The target is the polyhydroxyalkanoic acid system protein: MAKISVERTHDLGKEAARAKADQLAQKLSDSYGLKPQWVGDTLEFKGSGVEGAVEVGEDLIRVDVKLGLLMSAMSGMIKTEIEKALDKALA

The starting antibody Fv (each chain numbered sequentially, with H: and L: marking heavy and light residues and target residues left unprefixed) is: VH: EVKLVESGGGLVQPGGSLRLACATSGFTESSYIDSWVRQPPGKALEWLGFIGSEAFGYTTEYSASVKGRFTISRDNSQSSLYLQMNTLRAEDSATYYCARWVYDEYRLKDYWGQGTLVTVSA VL: DIVMTQSPSSLAVSAGEKVTMNCKSSQSLVFFPLFKNLLAWYQQKPGQSPKLLIYWASTRASGVPDRFTGSGSGTDFALTISSVQAEDLAVYYCKQSIETITFGGGTKLEIK

Here is the predicted structure of the unmutated complex.
Amino acid sequence: MAKISVERTHDLGKEAARAKADQLAQKLSDSYGLKPQWVGDTLEFKGSGVEGAVEVGEDLIRVDVKLGLLMSAMSGMIKTEIEKALDKALA
Amino acid sequence: EVKLVESGGGLVQPGGSLRLACATSGFTESSYIDSWVRQPPGKALEWLGFIGSEAFGYTTEYSASVKGRFTISRDNSQSSLYLQMNTLRAEDSATYYCARWVYDEYRLKDYWGQGTLVTVSA
Amino acid sequence: DIVMTQSPSSLAVSAGEKVTMNCKSSQSLVFFPLFKNLLAWYQQKPGQSPKLLIYWASTRASGVPDRFTGSGSGTDFALTISSVQAEDLAVYYCKQSIETITFGGGTKLEIK
């Protein structure tokens, strides 16, 4: 089972970074029918074949994803897409 | 020239056991998932289970229809995977295929053997 | 479990005709991190093992002729053969691969 962890530093501050994570949460809900939820400063989400969390700090964002066996075969591709999405959100 | 070859099929009585082998050759990838799939004569394909390569810790998953009766394993020194089938029933009669799934540069490559026939009959 | 339903169960057409066969899943097959539908189409010619035609609903596997087109998303998918050839005589199966694997019941294509 693959686990993916991607961290990035940022200078947005927690409130602005949390707002960006909220935009992701809305897209996950609207476009993919997922039901993300906040637990403290962590946005958690779960879909078929994946569990994920976005941890929001003052100067750091961390994305953690756990994959089932079938999805683990695509873990490199999934990590790349997460990195691209995070880099775009923090630009 | 990659190849998968199933063997070990044959006639077995209900309640019996049989071990199928799948010999692999010509593969260079280290990250892949192997599977057993069966097809009763004239019927649809049915997935039985997976085993991941060493990169995935040899993790196995099974369909509900065979969990507890069938076991998938591999022996890398012989480039082979196995299906141990116990407590066989008439509905287990089928052609059994092994297959390998590999993602290479974001493309799926899917390889199948030619199948081995298992007949469960009194 | 995800149920895969194919229709029709069989059809017969003349060479050169366009055919479309359908596959419906009981649940959405969209895989969020990749924005891909984890739906594949297989061709099984008489006496042969299955051959992958289409994966991710619409991506042709290597070496598959462009007359084979996959379409659809979510729960409704189709395989289209734009100009059927004699060698296309086969049973066609759809397959989902979200957490486990489920095949549809198949569509048998015959050439008149």

All structures and binding changes here are computational predictions, and none has been confirmed by measurement.

Is H:I33G + H:Y103M better, worse or a tie? H:Ile33 in CDR-H1 rests on the helical residues Leu69, Leu70 and Ala73, and H:Tyr103 in CDR-H3 on Ala73 and Met74.

Far worse, by prediction. No reliable pose emerges, so contacts cannot explain the result, though glycine plausibly removes needed hydrophobic bulk. The starting design remains the template, the running best on which each step builds.

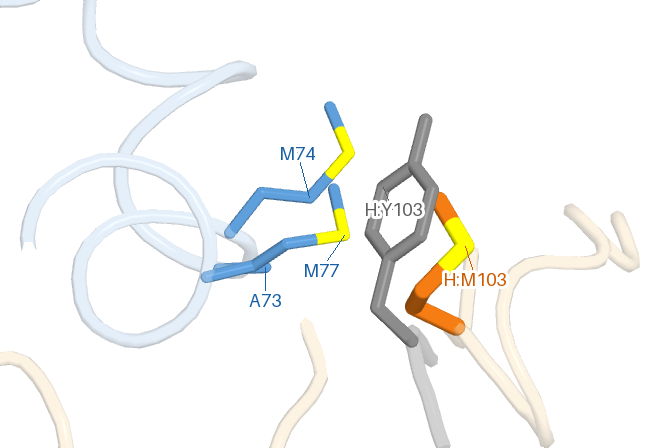
H:Y103M near Ala73, Met74 and Met77, with the old side chain gray, the new one orange and target residues blue. The close-ups each come from a single predicted structure, whose polar contacts are dashed; the discussion ignores those that don't recur across predictions.

Would you expect H:F56L + L:S97H to loosen the binder's hold? H:Phe56 in CDR-H2 lies against Leu69, Ser72 and Ala73, while L:Ser97 in CDR-L3 grazes Leu70 and Met71.

No, the modelled hold is about the same, and the template stays. Leucine keeps Ser72 and Ala73, histidine remains peripheral, and H:Tyr103 loses Ala73. An aromatic ring at H:56 appears dispensable.

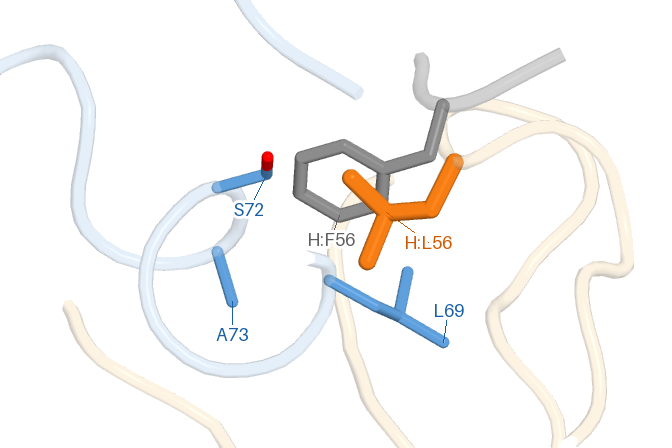
H:F56L beside Leu69, Ser72 and Ala73.

Is it true that L:F31Y would leave binding unaffected? L:Phe31 in CDR-L1 sits among Val50, Met71 and Ile78.

Yes, predicted binding is essentially unaffected, and the mutation is not kept. Tyrosine trades Val50 for Ser48 and Gly49, while H:Trp101 picks up Met74. The ring still covers Met71 and Ile78, which may be enough.

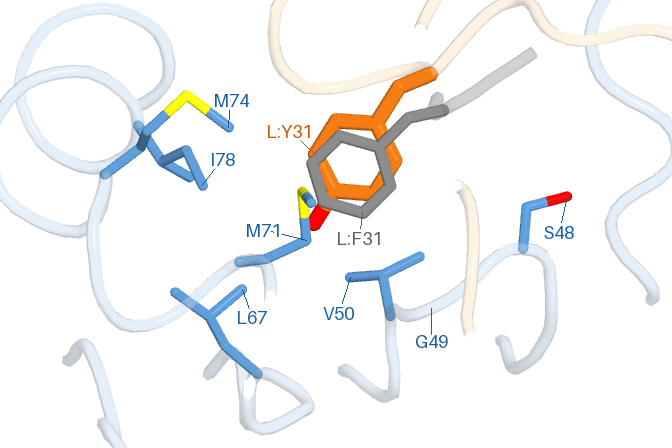
L:F31Y among Ser48, Gly49, Val50, Met71 and Ile78.

Is binding preserved with H:G52F + H:Y103D? H:Gly52 in CDR-H2 hardly reaches Leu69, and H:Tyr103 covers Ala73 and Met74.

No, it is predicted to fall, so the template stands. Phenylalanine reaches Leu69 and Ala73, but H:Ile33 and H:Phe56 lose Leu69. Aspartate touches only Met77, and L:Leu34 loses Met74. Crowding around Leu69 or a charge beside the methionines could be responsible.

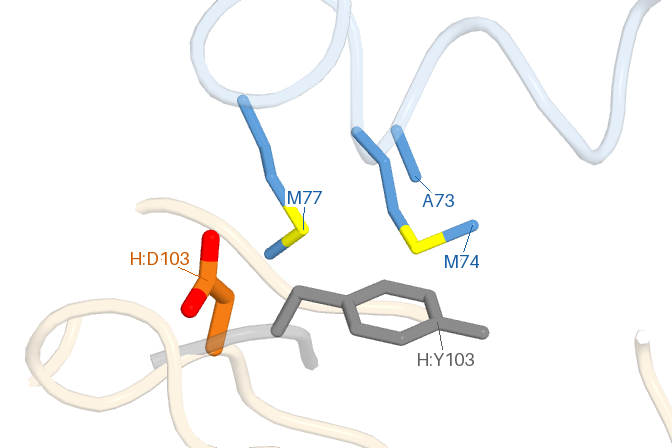
H:Y103D beside Ala73, Met74 and Met77.

What happens to binding with H:I33T + L:F32H + L:L38F? H:Ile33 contacts Leu69, Leu70 and Ala73. In CDR-L1, L:Phe32 meets Leu28, Tyr32 and Leu34, and L:Leu38 meets Met71 and Met74.

Predicted binding deteriorates sharply, and the set is dropped. There is no trustworthy pose to interpret. Threonine and histidine both bring polarity to largely hydrophobic patches, a possible cause that this step cannot isolate.

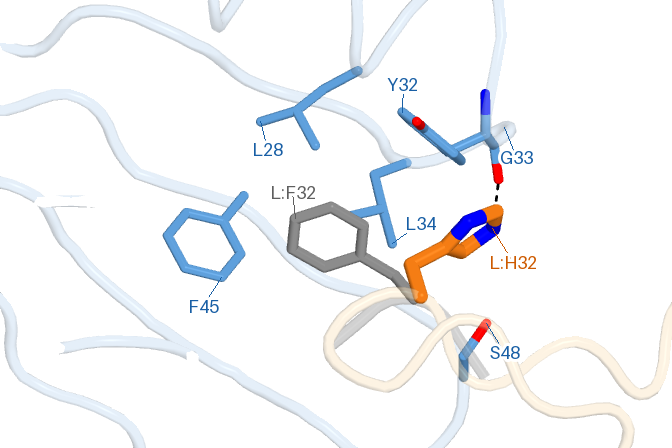
L:F32H near Leu28, Tyr32, Leu34 and Phe45.

Consider L:L38F + L:E99G. L:Leu38 touches Met71 and Met74, while L:Glu99 in CDR-L3 touches Ser48 and hydrogen-bonds to the Gly49 backbone. Does the pair raise, lower or preserve binding?

It preserves computed binding, leaving the template unchanged. Phenylalanine keeps both methionines, though L:Leu34 loses Met74. Glycine gives up the hydrogen bond, while H:Glu61 gains one to the Leu69 backbone and L:Ile98 reaches Met71. The tolerance of L:L38F here suggests that the previous loss came from its polar companions.

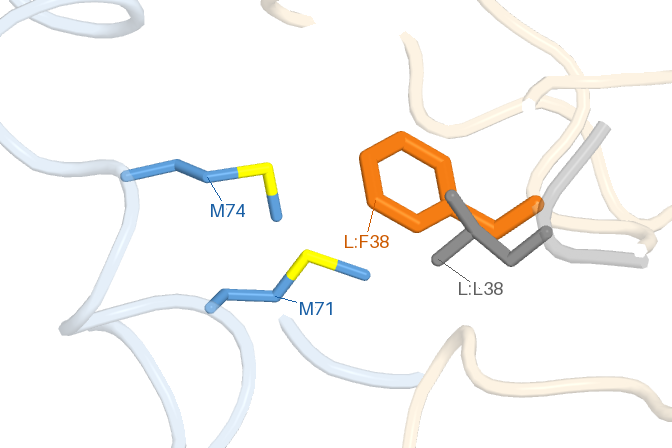
L:L38F beside Met71 and Met74.

Which describes L:P33L: better, worse or a tie? L:Pro33 in CDR-L1 touches Val50 on a strand and Ile78 on a helix.

Better, in the prediction, and this variant becomes the template. Leucine keeps both partners, neighbouring L:Phe32 gains Val50, and L:Glu99 loses its hydrogen bond to Gly49. A larger side chain on a less constrained backbone probably lets the loop settle further between strand and helix.

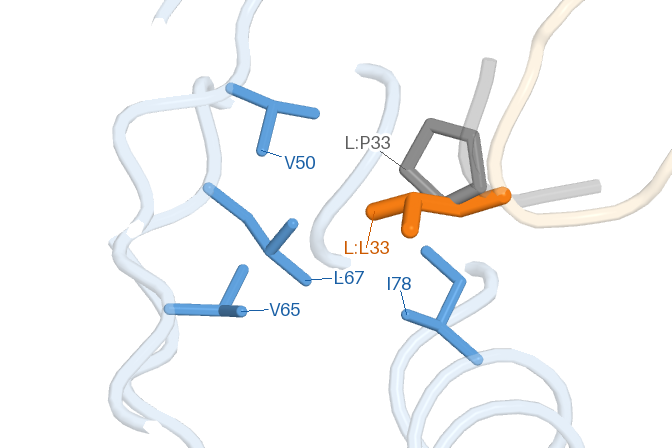
L:P33L among Val50, Val65, Leu67 and Ile78.

Would you expect L:I98F + L:T100V to weaken the hold? Both lie in CDR-L3, where L:Ile98 leans on Ser48 and L:Thr100 brushes Leu70.

No, the predicted hold hardly changes, and neither is kept. Phenylalanine only skims Ser48 and Met71, and valine stays marginal. L:Phe35 loses Tyr32 and L:Glu99 loses Ser48 and Gly49, suggesting that these contacts carry little weight.

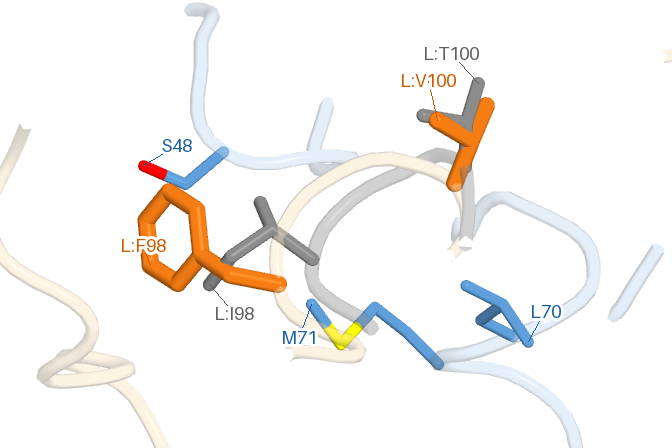
L:I98F + L:T100V near Ser48, Leu70 and Met71.

Is it true that H:Y106F would make no difference? In the template, H:Tyr106 of CDR-H3 lies against Met77.

Yes, computed binding is about the same, so tyrosine stays. Phenylalanine makes no lasting contact with the target, which implies that this position contributes little.

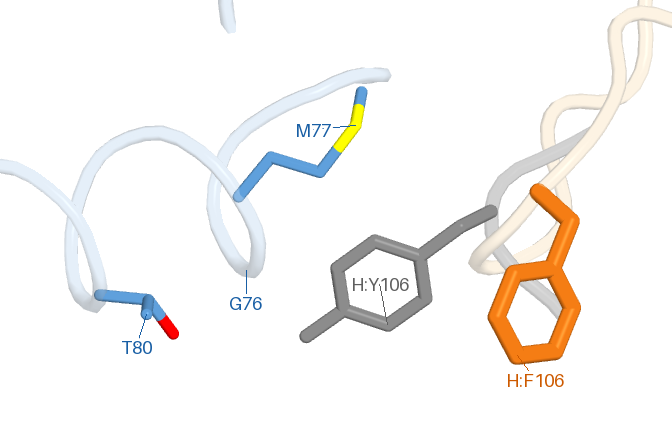
H:Y106F near Gly76, Met77 and Thr80.

Is binding preserved in the H:F56W variant? H:Phe56 now touches Leu69 and Ser72, and its backbone hydrogen-bonds to that of Met1.

Yes, it is essentially preserved in the model, and the template stays. Tryptophan keeps Leu69 and Ser72 and adds Ala2, without the Met1 bond. Extra ring area seems to buy nothing here.

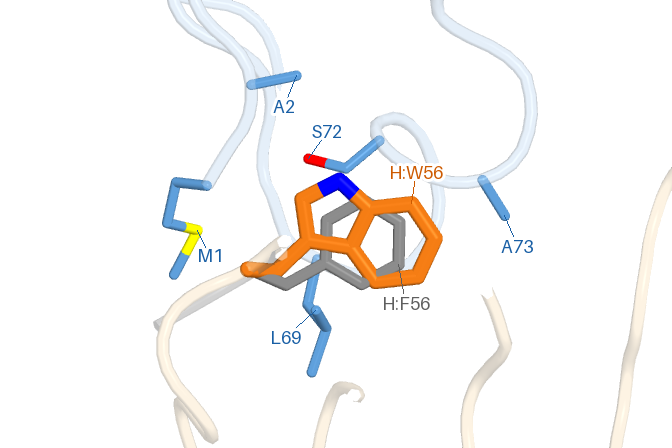
H:F56W beside Met1, Ala2, Leu69 and Ser72.

What happens when the binder carries H:Y103M alone? H:Tyr103 currently spans Ala73, Met74 and Met77.

Binding is predicted to stay level, and the mutation is not adopted. Methionine loses Ala73 but offers both target methionines a compatible nonpolar surface. This points to H:I33G as the likelier cause of the first step's loss, although the template has since changed.

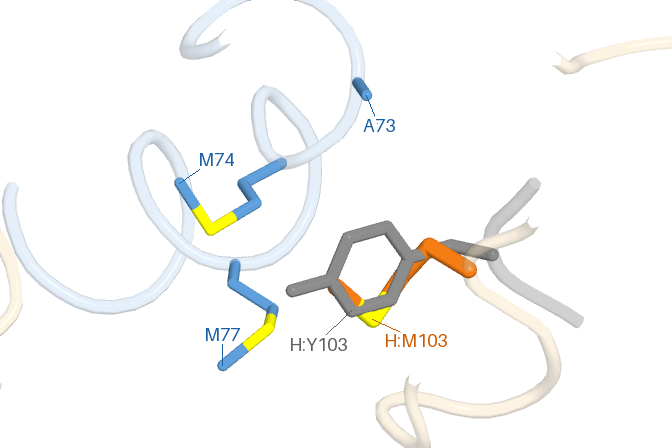
H:Y103M beside Ala73, Met74 and Met77.

Consider H:Y103V + L:F32W + L:L34R. H:Tyr103 covers Ala73, Met74 and Met77; L:Phe32 nestles among Leu28, Tyr32, Leu34, Phe45, Ser48 and Val50; and L:Leu34 in CDR-L1 meets Met74, Met77 and Ile78. Does binding rise, fall or hold?

Predicted binding falls steeply, and the template stands. Valine loses Met77, while tryptophan stays in the pocket and reaches Ile82. Arginine leaves the helix for Tyr32, making a backbone hydrogen bond there, and L:Phe35 moves onto Met77 and Glu81. L:Leu33 loses Val50 and Ile78. A charge that resists burial may have rearranged the loop, though tryptophan's bulk could contribute.

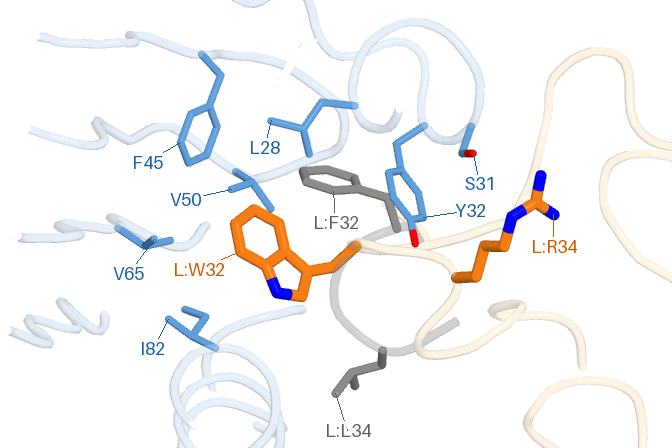
L:F32W + L:L34R with Leu28, Tyr32, Phe45, Val50 and Ile82.

Would you tag H:Y103W + L:V30I as better, worse or a tie? H:Tyr103 lies over Ala73, Met74 and Met77, and L:Val30 in CDR-L1 touches Tyr32.

Better, as computed, and both mutations enter the template. Tryptophan keeps the same partners, while isoleucine only grazes Tyr32. A broad indole suits flexible methionine side chains and may explain the gain, but neither mutation is tested alone.

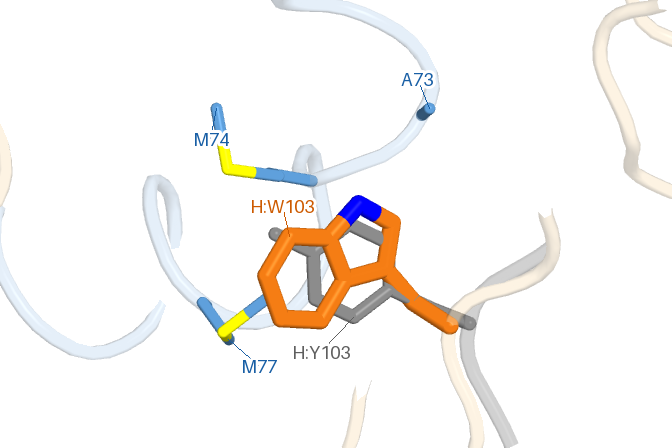
H:Y103W beside Ala73, Met74 and Met77.

Would you expect H:I33L + L:F32K to loosen the hold? H:Ile33 sits on Leu69, Leu70 and Ala73, and L:Phe32 contacts Leu28, Tyr32, Leu34, Phe45, Ser48 and Val50.

Yes, the modelled hold loosens greatly, and the pair is discarded. Leucine loses Leu70, lysine touches only Ser31 and Tyr32, and L:Ile98 and L:Glu99 come away from Ser48. Burying a charge is costly, so lysine probably leaves the hydrophobic pocket unfilled.

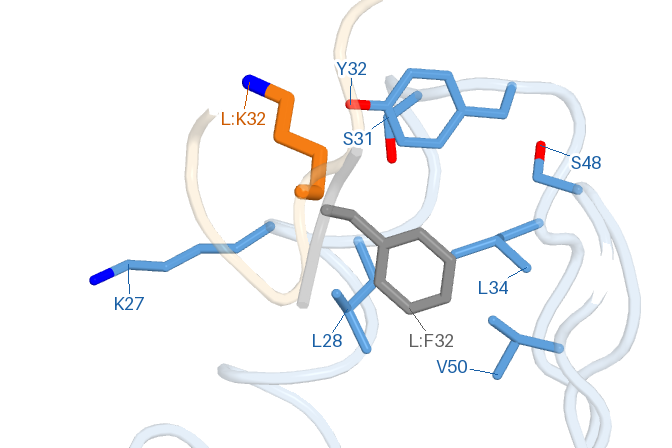
L:F32K near Leu28, Ser31, Tyr32, Leu34 and Val50.

Is it true that H:T59F would leave binding unaffected? H:Thr59 in CDR-H2 makes only glancing contact with Met1 and Leu69.

Yes, the prediction is essentially unchanged, as is the template. Phenylalanine settles against both residues, but added contact at this spot apparently brings little benefit.

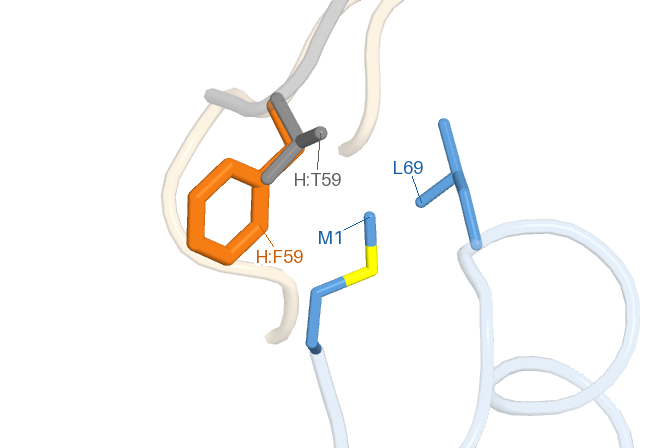
H:T59F beside Met1 and Leu69.

Is binding preserved with H:I33L + L:L38M? H:Ile33 touches Leu69, Leu70 and Ala73, and L:Leu38 touches Met71 and Met74.

Preserved and improved, by prediction, so both are carried forward. Leucine keeps isoleucine's partners and methionine keeps only Met74, while H:Phe50 loses Leu69 and L:Glu99 loses Ser48 and Gly49. These contacts do not explain the gain. The result does suggest that L:F32K drove the earlier loss alongside H:I33L.

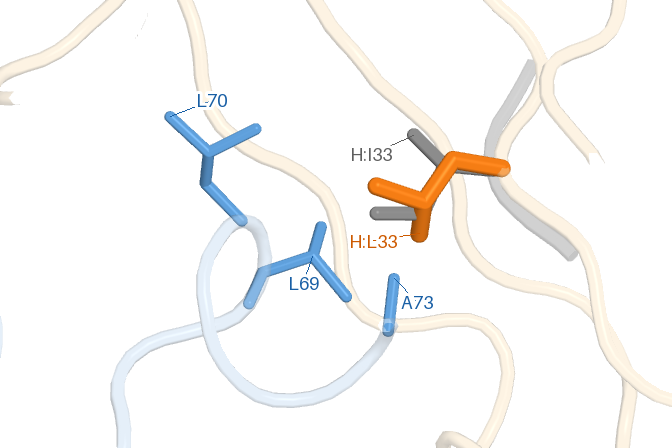
H:I33L beside Leu69, Leu70 and Ala73.

What happens to binding with H:G52D + L:F32T + L:I101P? H:Gly52 skims Leu69, L:Phe32 contacts Leu28, Tyr32, Leu34, Phe45 and Val50, and L:Ile101 in CDR-L3 meets Leu70.

Computed binding deteriorates sharply, and the template is retained. Aspartate touches Leu69 and proline keeps Leu70, but threonine holds only Tyr32. The vacated pocket is a likely cause, though a charge beside Leu69 or a stiffer CDR-L3 could add to it.

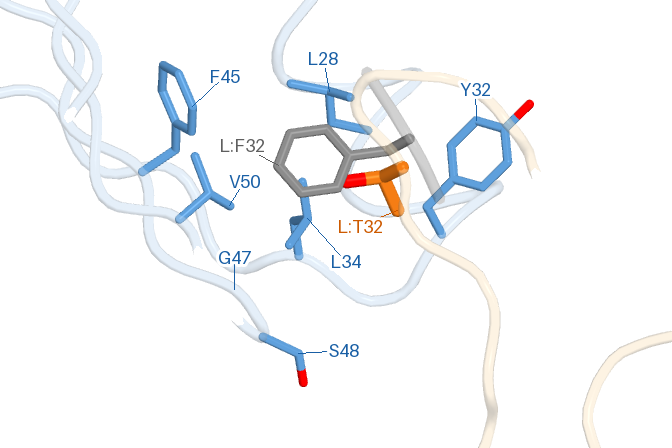
L:F32T near Leu28, Tyr32, Leu34, Phe45 and Val50.

Consider H:F50L + H:F56Q + L:F35D. In CDR-H2, H:Phe50 touches Leu70 and H:Phe56 touches Leu69, Ser72 and Ala73, while L:Phe35 in CDR-L1 rests on Tyr32. Does this set raise, lower or preserve binding?

It raises predicted binding and becomes the template. Leucine reaches both Leu69 and Leu70, glutamine keeps Leu69, and aspartate hydrogen-bonds to Tyr32. L:Phe31 also gains Met74, and L:Phe32 gains Gly47. A closer aliphatic fit and a polar partner for the tyrosine may both help, but their shares cannot be separated.

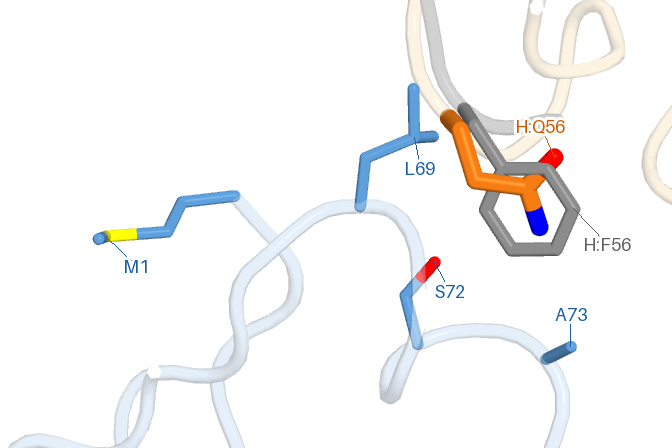
H:F56Q near Met1, Leu69, Ser72 and Ala73.

Which design is best overall?

The one carrying H:I33L + H:F50L + H:F56Q + H:Y103W + L:V30I + L:P33L + L:F35D + L:L38M, predicted to bind far better than the start: VH: EVKLVESGGGLVQPGGSLRLACATSGFTESSYLDSWVRQPPGKALEWLGLIGSEAQGYTTEYSASVKGRFTISRDNSQSSLYLQMNTLRAEDSATYYCARWVWDEYRLKDYWGQGTLVTVSA VL: DIVMTQSPSSLAVSAGEKVTMNCKSSQSLIFFLLDKNMLAWYQQKPGQSPKLLIYWASTRASGVPDRFTGSGSGTDFALTISSVQAEDLAVYYCKQSIETITFGGGTKLEIK

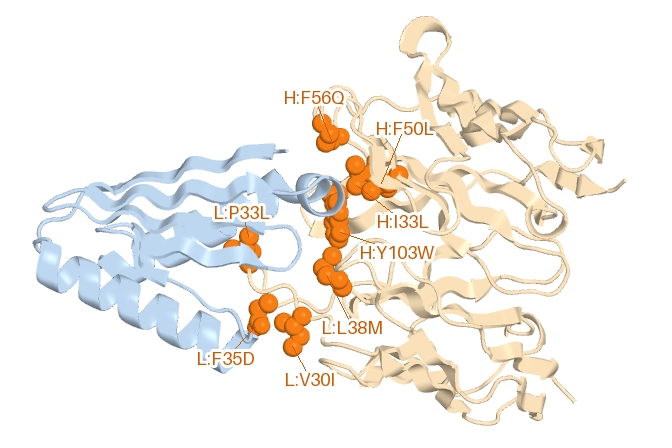
The whole final complex, with the target pale blue, the binder pale orange and side chains that differ from the start as orange spheres.

What does this target want from a binder?

The predictions favor a hydrophobic CDR-L1 lodged between the target's helices and strands. L:Phe32 occupies the pocket of Leu28, Tyr32, Leu34, Phe45 and Val50. It is flanked by an aromatic ring at L:31, leucine at L:33 against Val50 and Ile78, and leucine at L:34 against Met74, Met77 and Ile78.

Along the helical surface from Leu69 to Met77, they favor aliphatic residues at H:33 and H:50, tryptophan at H:103 and a nonpolar residue such as methionine at L:38, although these gains all come from combined mutations. Polar residues can be accommodated at H:56 and at L:35, where Tyr32 offers a hydrogen bond. Larger rings at H:56, H:59 or L:98 bring no evident predicted benefit.

The predictions argue most consistently against polar or charged replacements for L:Phe32. Also best avoided are glycine or threonine at H:33, a charge at L:34 or H:103, and bulk or charge at H:52, each seen only in combinations that fare worse.